Fitting a minibinder to phosphohistidine phosphatase SixA

How can a small protein hold on to a surface that mixes oily side chains, exposed backbone and charge? This site on bacterial SixA offers leucines, valines and aromatic rings across strands and helices, with glutamate, lysine and glutamine among them. A partner has to cover nonpolar surface while leaving polar groups either paired or open to water.

The target sequence: MLLYLFRHGVAIDPADPECPPDAERPLTREGIEKTRLAARGLRKLGVKPDLILSSPLVRAIETAEIVARELGWAKEKIHRTAALEPDSDPAELLKELARLKKESVLCAGHAPHLDELIARAVGVRVAFTGLKKAGAACLEFASPASSRGVLLWLLPPKVLRQLEG

The starting 80-residue binder: GLLAFAEVPDPDGGRVIGALFFLKKYLENPPSLERVKRTLRIIAERLGVVRVKAPSGKVIEITPENVDEAFEEVVEELEQ

In silico complex, binder last:
Amino acid sequence: MLLYLFRHGVAIDPADPECPPDAERPLTREGIEKTRLAARGLRKLGVKPDLILSSPLVRAIETAEIVARELGWAKEKIHRTAALEPDSDPAELLKELARLKKESVLCAGHAPHLDELIARAVGVRVAFTGLKKAGAACLEFASPASSRGVLLWLLPPKVLRQLEG
Amino acid sequence: GLLAFAEVPDPDGGRVIGALFFLKKYLENPPSLERVKRTLRIIAERLGVVRVKAPSGKVIEITPENVDEAFEEVVEELEQ
Repeated sequence: MLLYLFRHGVAIDPADPECPPDAERPLTREGIEKTRLAARGLRKLGVKPDLILSSPLVRAIETAEIVARELGWAKEKIHRTAALEPDSDPAELLKELARLKKESVLCAGHAPHLDELIARAVGVRVAFTGLKKAGAACLEFASPASSRGVLLWLLPPKVLRQLEG
Repeated sequence: GLLAFAEVPDPDGGRVIGALFFLKKYLENPPSLERVKRTLRIIAERLGVVRVKAPSGKVIEITPENVDEAFEEVVEELEQ
């Protein structure tokens, strides 16, 4: 199984006086555009997920919708899971992925949860990555039932945005 | 595992942002090795050069013209 992890794009600042409740914070205009360009980079890399999972938070859903559109995926096929929420246990997402038996999955989520997920998936006790907003990582698992994988790449948003002209 | 750090030109004149690759584990899985090589080729073709820093501190430059030879050198650095 190929697992793509995508950190949501730039959302409205929590200190903004017009900021809605945290779960409802939308992407900024710049966040939308940079996420779109990063998603085009994923398309250039040949990223073709069988399933898109998202945290239910608005900024993650909006990110997943942008990524889905750029990859030619119907947004109605985006599935929401609480296991991608910022405070969720990474082990719960790994169990969910193992049950899905998909060949490739893209997950839209949050830091530090995604960095903790990477660490657990590769068998490291302490997170060692810093996935940026609208950045992505790719992990490979030997089988869908395996909770142990390898990190193939981690690409920051600046690199992703430059891959397709 | 081995961490490879890729360095590419930043069009804004800043420093290149690296990509992390765990290449040592890929020596036992040829399909994973080919995926990483293809990713590095695409980055090099678009951005001109990728610099891979091995754990020894050796820097290997990957260009569109040398990807096959340069990637073999990266694999050799992982094998020691």

All structures and binding effects described here are computed, not measured. Every mutation is in the binder, and each variant is compared with the baseline, the best design up to that point.

At the start, the binder's second helix runs along the target's Leu152, Trp153, Leu45, Leu155, Leu163 and Gln162, while its first helix meets the target's Val150. Salt bridges join binder Asp10 to target Lys158 and binder Arg35 to target Glu140.

What does p.Lys25Phe + p.Thr39Trp do to the starting design? Prediction: a loss. In the baseline, Lys25 in the first helix rests on target Val150, and Thr39 in the second rests on target Trp153. The variant cannot be placed reliably on the target, so its contacts are unknown. A tryptophan may be too bulky for the space a threonine fills, but either mutation could be responsible. The starting design remains the baseline.

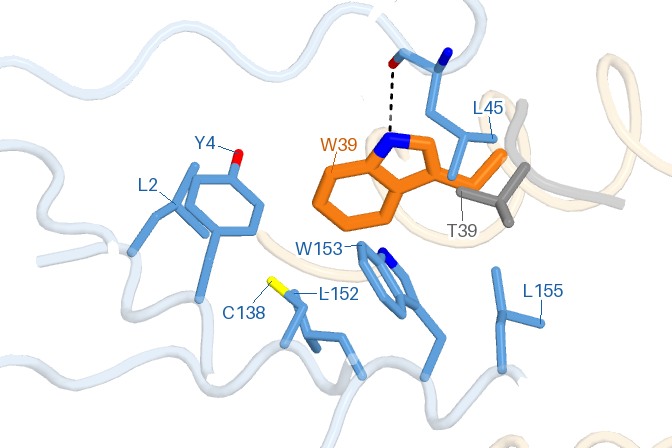
The p.Thr39Trp site near target Leu152, Trp153 and Leu155, with the old side chain gray, the new one orange and target residues blue. In every panel, a dashed line is a polar contact in that particular model; the text counts only contacts that most of the models share.

How does p.Leu47Phe fare? Prediction: a large gain. Leu47, in the second helix, touches target Gln162; phenylalanine keeps that contact and also reaches target Val159. The binder's neighbouring Arg46 now lies against Gln162 too. The broader ring probably covers nonpolar surface that leucine leaves open, and the variant comes out ahead even though binder Tyr26 loses its hydrogen bonds to the backbone of target Leu151 and Leu152. This becomes the baseline.

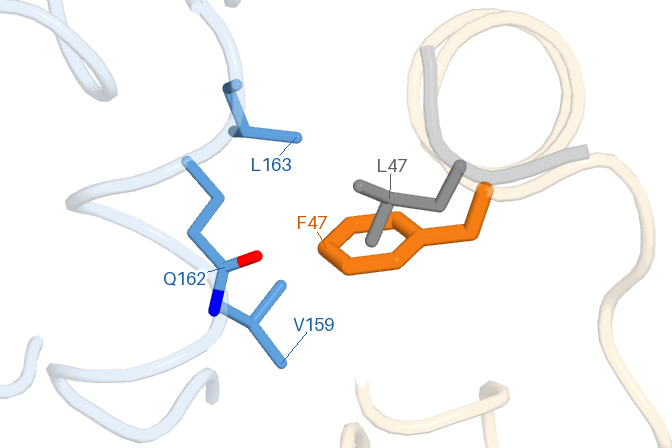
The p.Leu47Phe mutation beside target Val159, Gln162 and Leu163.

What follows from p.Pro11Tyr + p.Val16Ala? Prediction: no real change. Tyrosine at loop position 11 leans on target Gln162, just as proline does. In the second strand, shortening Val16 gives up its contact with target Lys158, while elsewhere binder Leu3 picks up target Phe128. These may be minor contacts, or their effects may cancel. Neither mutation is kept.

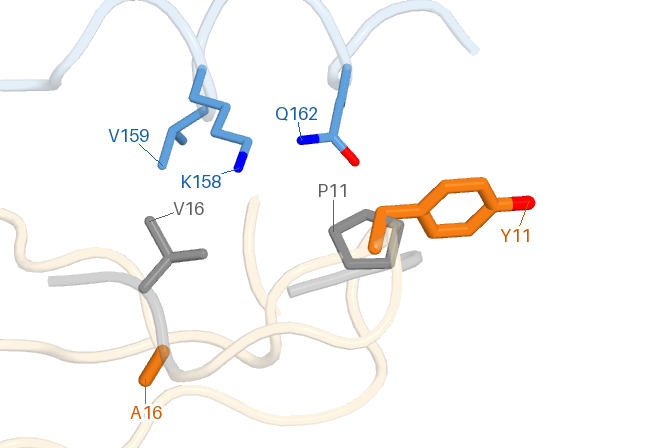
The p.Pro11Tyr + p.Val16Ala pair with target Lys158, Val159 and Gln162.

What is the effect of p.Leu20Phe + p.Phe22Val? Prediction: the pair is harmless but brings no gain. Strand position 20 keeps its backbone hydrogen bond to target Leu154, and the new ring adds packing against that residue. Valine at loop position 22 retains target Leu151 but no longer reaches target Phe128. One contact is plausibly traded for another, and the baseline stands.

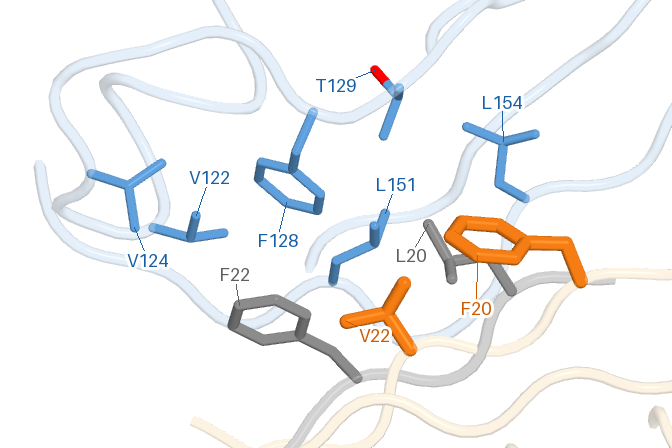
The p.Leu20Phe + p.Phe22Val pair near target Phe128, Leu151 and Leu154.

How does the complex respond to p.Arg46Phe? Prediction: a large loss. Arg46, in the second helix, lies against target Gln162 and Leu163 and hydrogen-bonds to the backbone of Gln162. With phenylalanine, no dependable binding arrangement emerges. Arginine offers a flexible chain for packing and a polar tip for a backbone oxygen, and a rigid ring presumably cannot do both jobs. Arg46 stays.

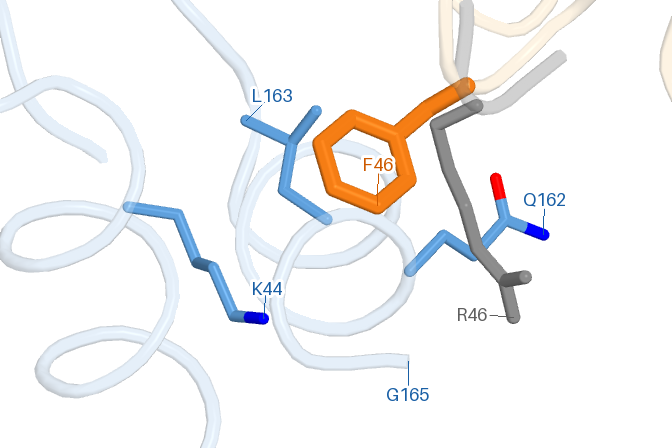
The p.Arg46Phe site with target Lys44, Gln162, Leu163 and Gly165.

Where does p.Gly18Thr + p.Tyr26Leu leave the design? Prediction: about level with the baseline. Gly18, in the second strand, only grazes target Leu154, Leu155, Pro156 and Val159, whereas threonine settles against Val159. In the first helix, Tyr26 rests on target Val150, but leucine merely brushes Val150 and Leu152. Binder Leu3 also meets target Phe128. Closer packing at one position may offset looser packing at the other, and the pair is not adopted.

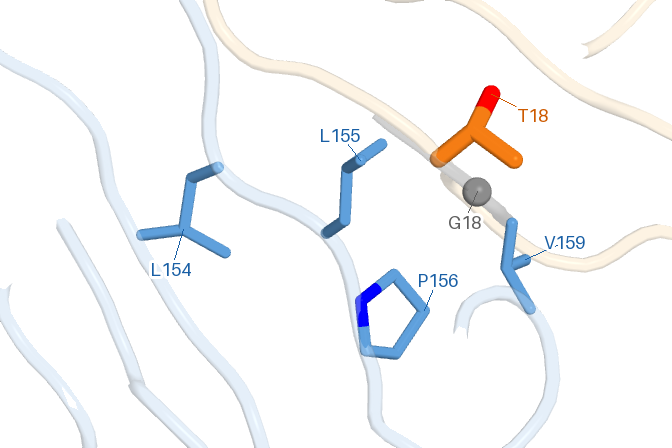
The p.Gly18Thr mutation beside target Leu154, Leu155, Pro156 and Val159.

What comes of p.Ile17Phe + p.Gly18Tyr? Prediction: these neighbouring strand mutations are harmful together. Position 17 skims target Pro156 with either side chain, while Tyr18 adds packing against target Leu155 and Pro156. The contacts do not explain the loss. Two adjacent rings might strain the strand, a cost that added contact need not repay. The baseline is unchanged.

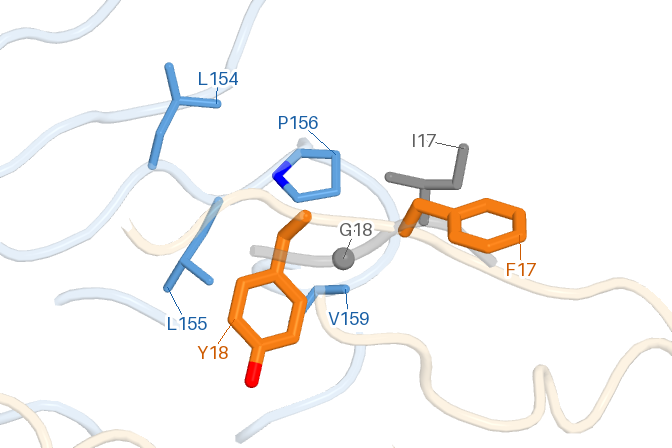
The p.Ile17Phe + p.Gly18Tyr pair near target Leu155, Pro156 and Val159.

What happens with p.Phe47Ser? Prediction: a large loss. Serine gives up target Val159 and hardly reaches Gln162. Binder Arg46 loses its packing and hydrogen bond with Gln162, bonds instead to the backbone of target Leu163, and sits near the like charge of target Lys44. Binder Ile42 also parts from Lys44, and a new contact between binder Val8 and Val159 does not make up the difference. The ring at 47 appears both to cover the target and to keep its neighbours in place, so it is retained.

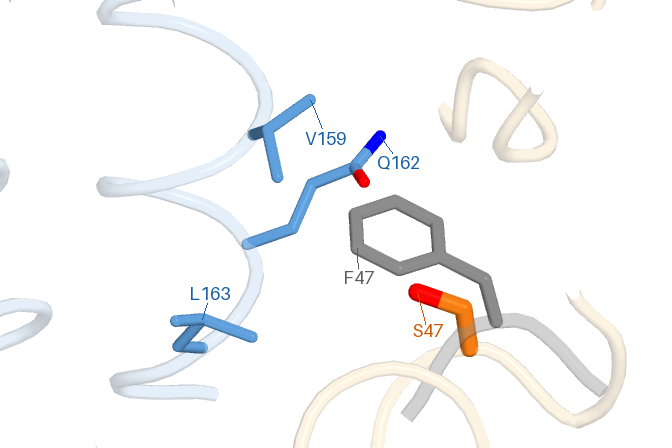
The p.Phe47Ser mutation with target Val159, Gln162 and Leu163.

How does p.Pro11Tyr + p.Ile42Tyr compare? Prediction: the combination is very harmful. In the baseline, Pro11 touches target Gln162 and Ile42, in the second helix, fits against target Lys44 and Leu45. The variant yields no trustworthy model of the complex. Since Tyr11 is tolerated alongside Ala16, suspicion falls on Tyr42, perhaps too large for its space, although it is not tested alone. Both mutations are dropped.

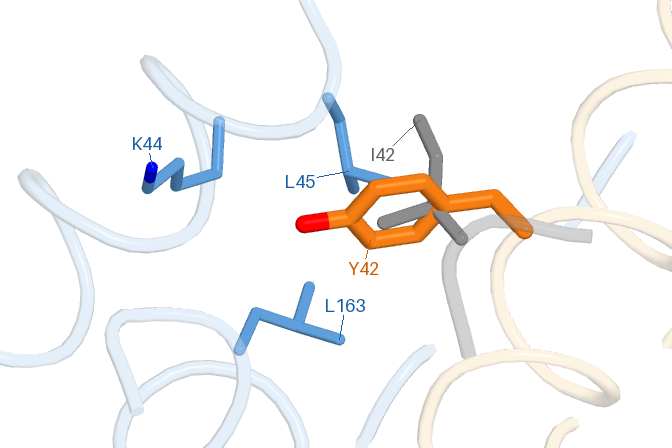
The p.Ile42Tyr site near target Lys44, Leu45 and Leu163.

What does p.Phe21Leu + p.Tyr26Ile bring? Prediction: a gain. Phe21, in the second strand, packs against target Trp153; with leucine, the contact becomes a hydrogen bond between their backbones. Ile26 touches both Val150 and Leu152 of the target, where tyrosine reaches only Val150. Binder Leu23 gains target Val122 and Phe128, and binder Leu3 also meets Phe128. Smaller nonpolar side chains may let this flank sit closer, though the credit cannot be divided between them. Both enter the baseline.

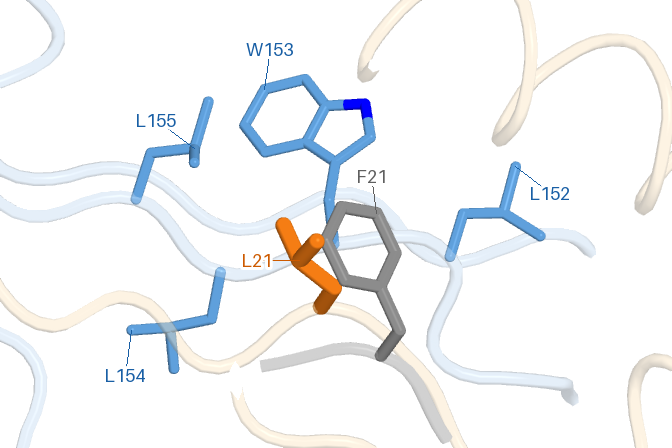
The p.Phe21Leu mutation beside target Leu152, Trp153, Leu154 and Leu155.

What about p.Val49Lys? Prediction: a neutral result. This loop position makes no lasting contact with the target as either valine or lysine, so the added charge probably just faces water. The baseline keeps valine.

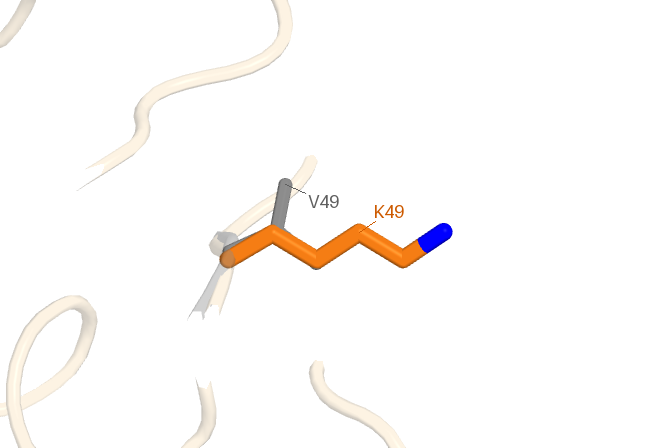
The p.Val49Lys mutation, with no target residue near enough to draw.

How does p.Leu23Asp + p.Ile43Leu turn out? Prediction: neither gain nor loss. Leu23, in the first helix, packs against target Val122, Phe128 and Leu151; aspartate gives up that packing but makes a backbone hydrogen bond with Leu151. In the second helix, Ile43 rests on target Leu155, while leucine only skims Leu155, Val159 and Leu163. Binder Ile42 also loses target Lys44. The contacts alone do not show why so much lost packing is tolerated, though the hydrogen bond may compensate. The pair is set aside.

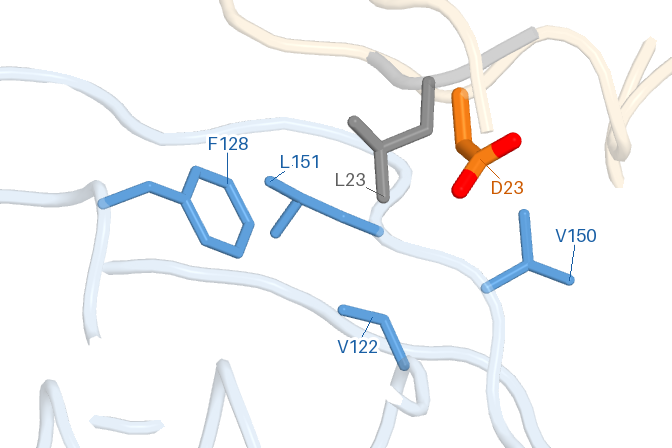
The p.Leu23Asp mutation near target Val122, Phe128, Val150 and Leu151.

What results from p.Val36Gly + p.Ile43Val? Prediction: a loss. Both mutations trim the second helix. Glycine abandons the contact of Val36 with target Leu152, and valine at 43 leaves target Leu155 and just grazes Leu163. Less nonpolar surface is covered, and glycine also tends to destabilize helices. Because looser packing at 43 is tolerated in the leucine variant, Gly36 may be the larger problem, but this is not isolated. The baseline holds.

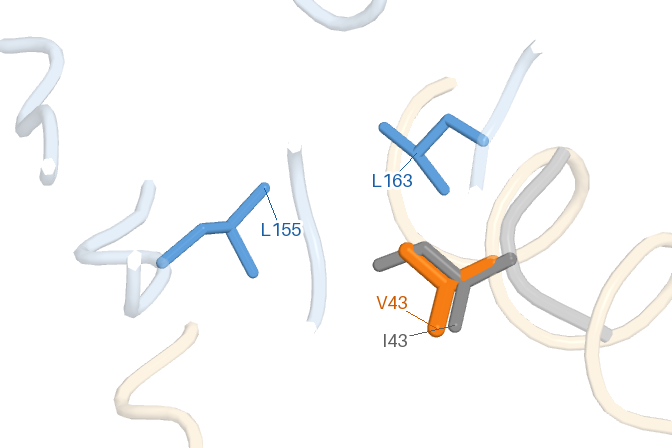
The p.Ile43Val mutation with target Leu155 and Leu163.

What does p.Gly18Thr + p.Pro31Lys do? Prediction: the pair is helpful. Position 18 only brushes target Pro156, before and after. Pro31, at the start of the second helix, has no stable target contact, while lysine comes just within reach of target Glu140. Binder Leu23 loses target Phe128. These contacts explain little: attraction between opposite charges may contribute, as may threonine's preference for strands. Thr18 gives no net benefit in its earlier pairing with Leu26, but that involves a different baseline, so neither mutation can be singled out. Both are carried forward.

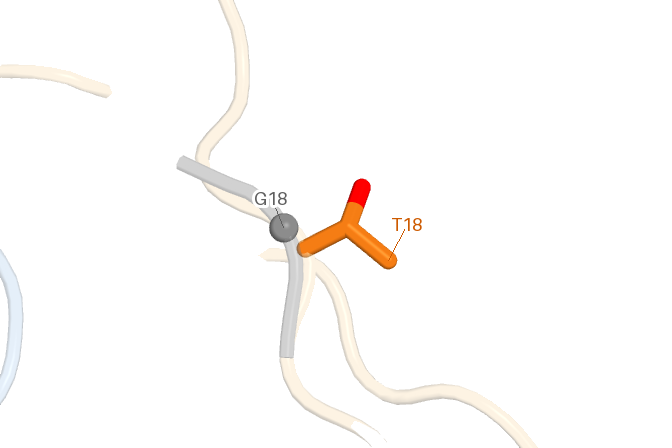
The p.Gly18Thr mutation, with no target residue close enough to appear.

What is the outcome of p.Leu21Val + p.Phe47Ile? Prediction: a loss. Leu21 now lightly touches target Leu152 and Trp153, and valine instead forms a backbone hydrogen bond with target Leu154. Ile47 keeps target Gln162 but misses Val159. As with serine at 47, binder Arg46 loses its hold on Gln162 and sits near the positive charge of target Lys44, which binder Ile42 no longer touches. That repeated pattern points to the missing ring, although Val21 may share the blame. Neither mutation is kept.

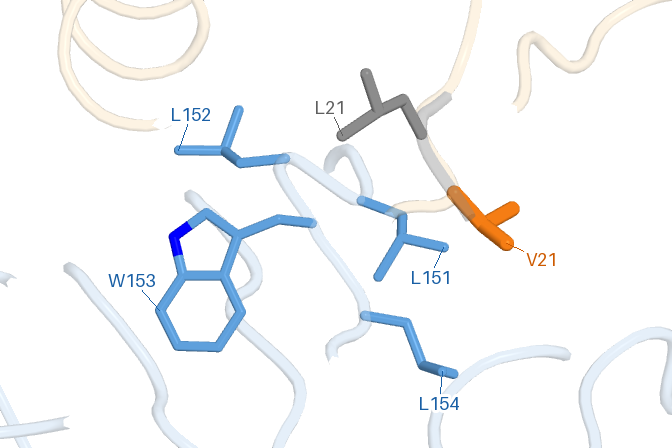
The p.Leu21Val mutation beside target Leu151, Leu152, Trp153 and Leu154.

The best design overall carries p.Gly18Thr + p.Phe21Leu + p.Tyr26Ile + p.Pro31Lys + p.Leu47Phe. It shows a large predicted gain over the start, and its interface is modelled with confidence.

Its sequence: GLLAFAEVPDPDGGRVITALLFLKKILENPKSLERVKRTLRIIAERFGVVRVKAPSGKVIEITPENVDEAFEEVVEELEQ

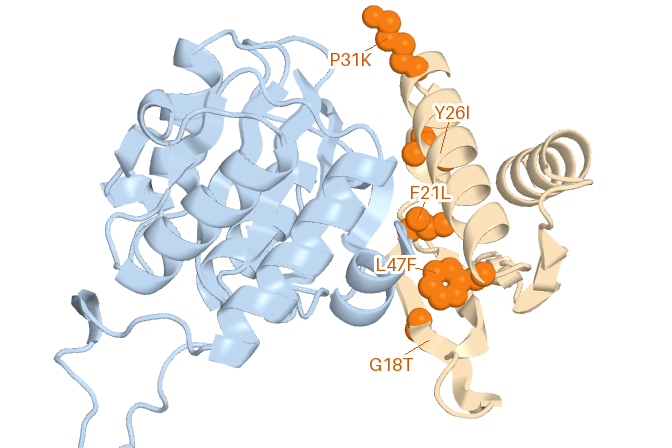
The whole final complex, with the target pale blue, the binder pale orange and side chains that differ from the start as orange spheres.

What, then, does SixA want from a binder? The predictions most clearly favor an aromatic ring at binder position 47, covering target Val159 and Gln162, next to an arginine at 46 that packs against target Gln162 and Leu163 and bonds to the backbone. Along the same helix, they favor keeping modest side chains: Val36 on target Leu152, Thr39 on target Trp153 and Ile42 on target Lys44 and Leu45. Aliphatic residues at binder positions 21 and 26 are favored as a pair, as are Thr18 and Lys31.

The final model also holds a backbone hydrogen bond from binder Leu20 to target Leu154, salt bridges from binder Asp10 to target Lys158 and from binder Arg35 to target Glu140, and a hydrogen bond from binder Ser32 to that glutamate, though no variant tests removing them. The predictions argue against shrinking binder position 47 or putting phenylalanine at 46. With less certainty, because the mutations come in pairs, they disfavor bulky rings at 25 and 39, at 42, or at 17 and 18, and trimming 36 and 43 together.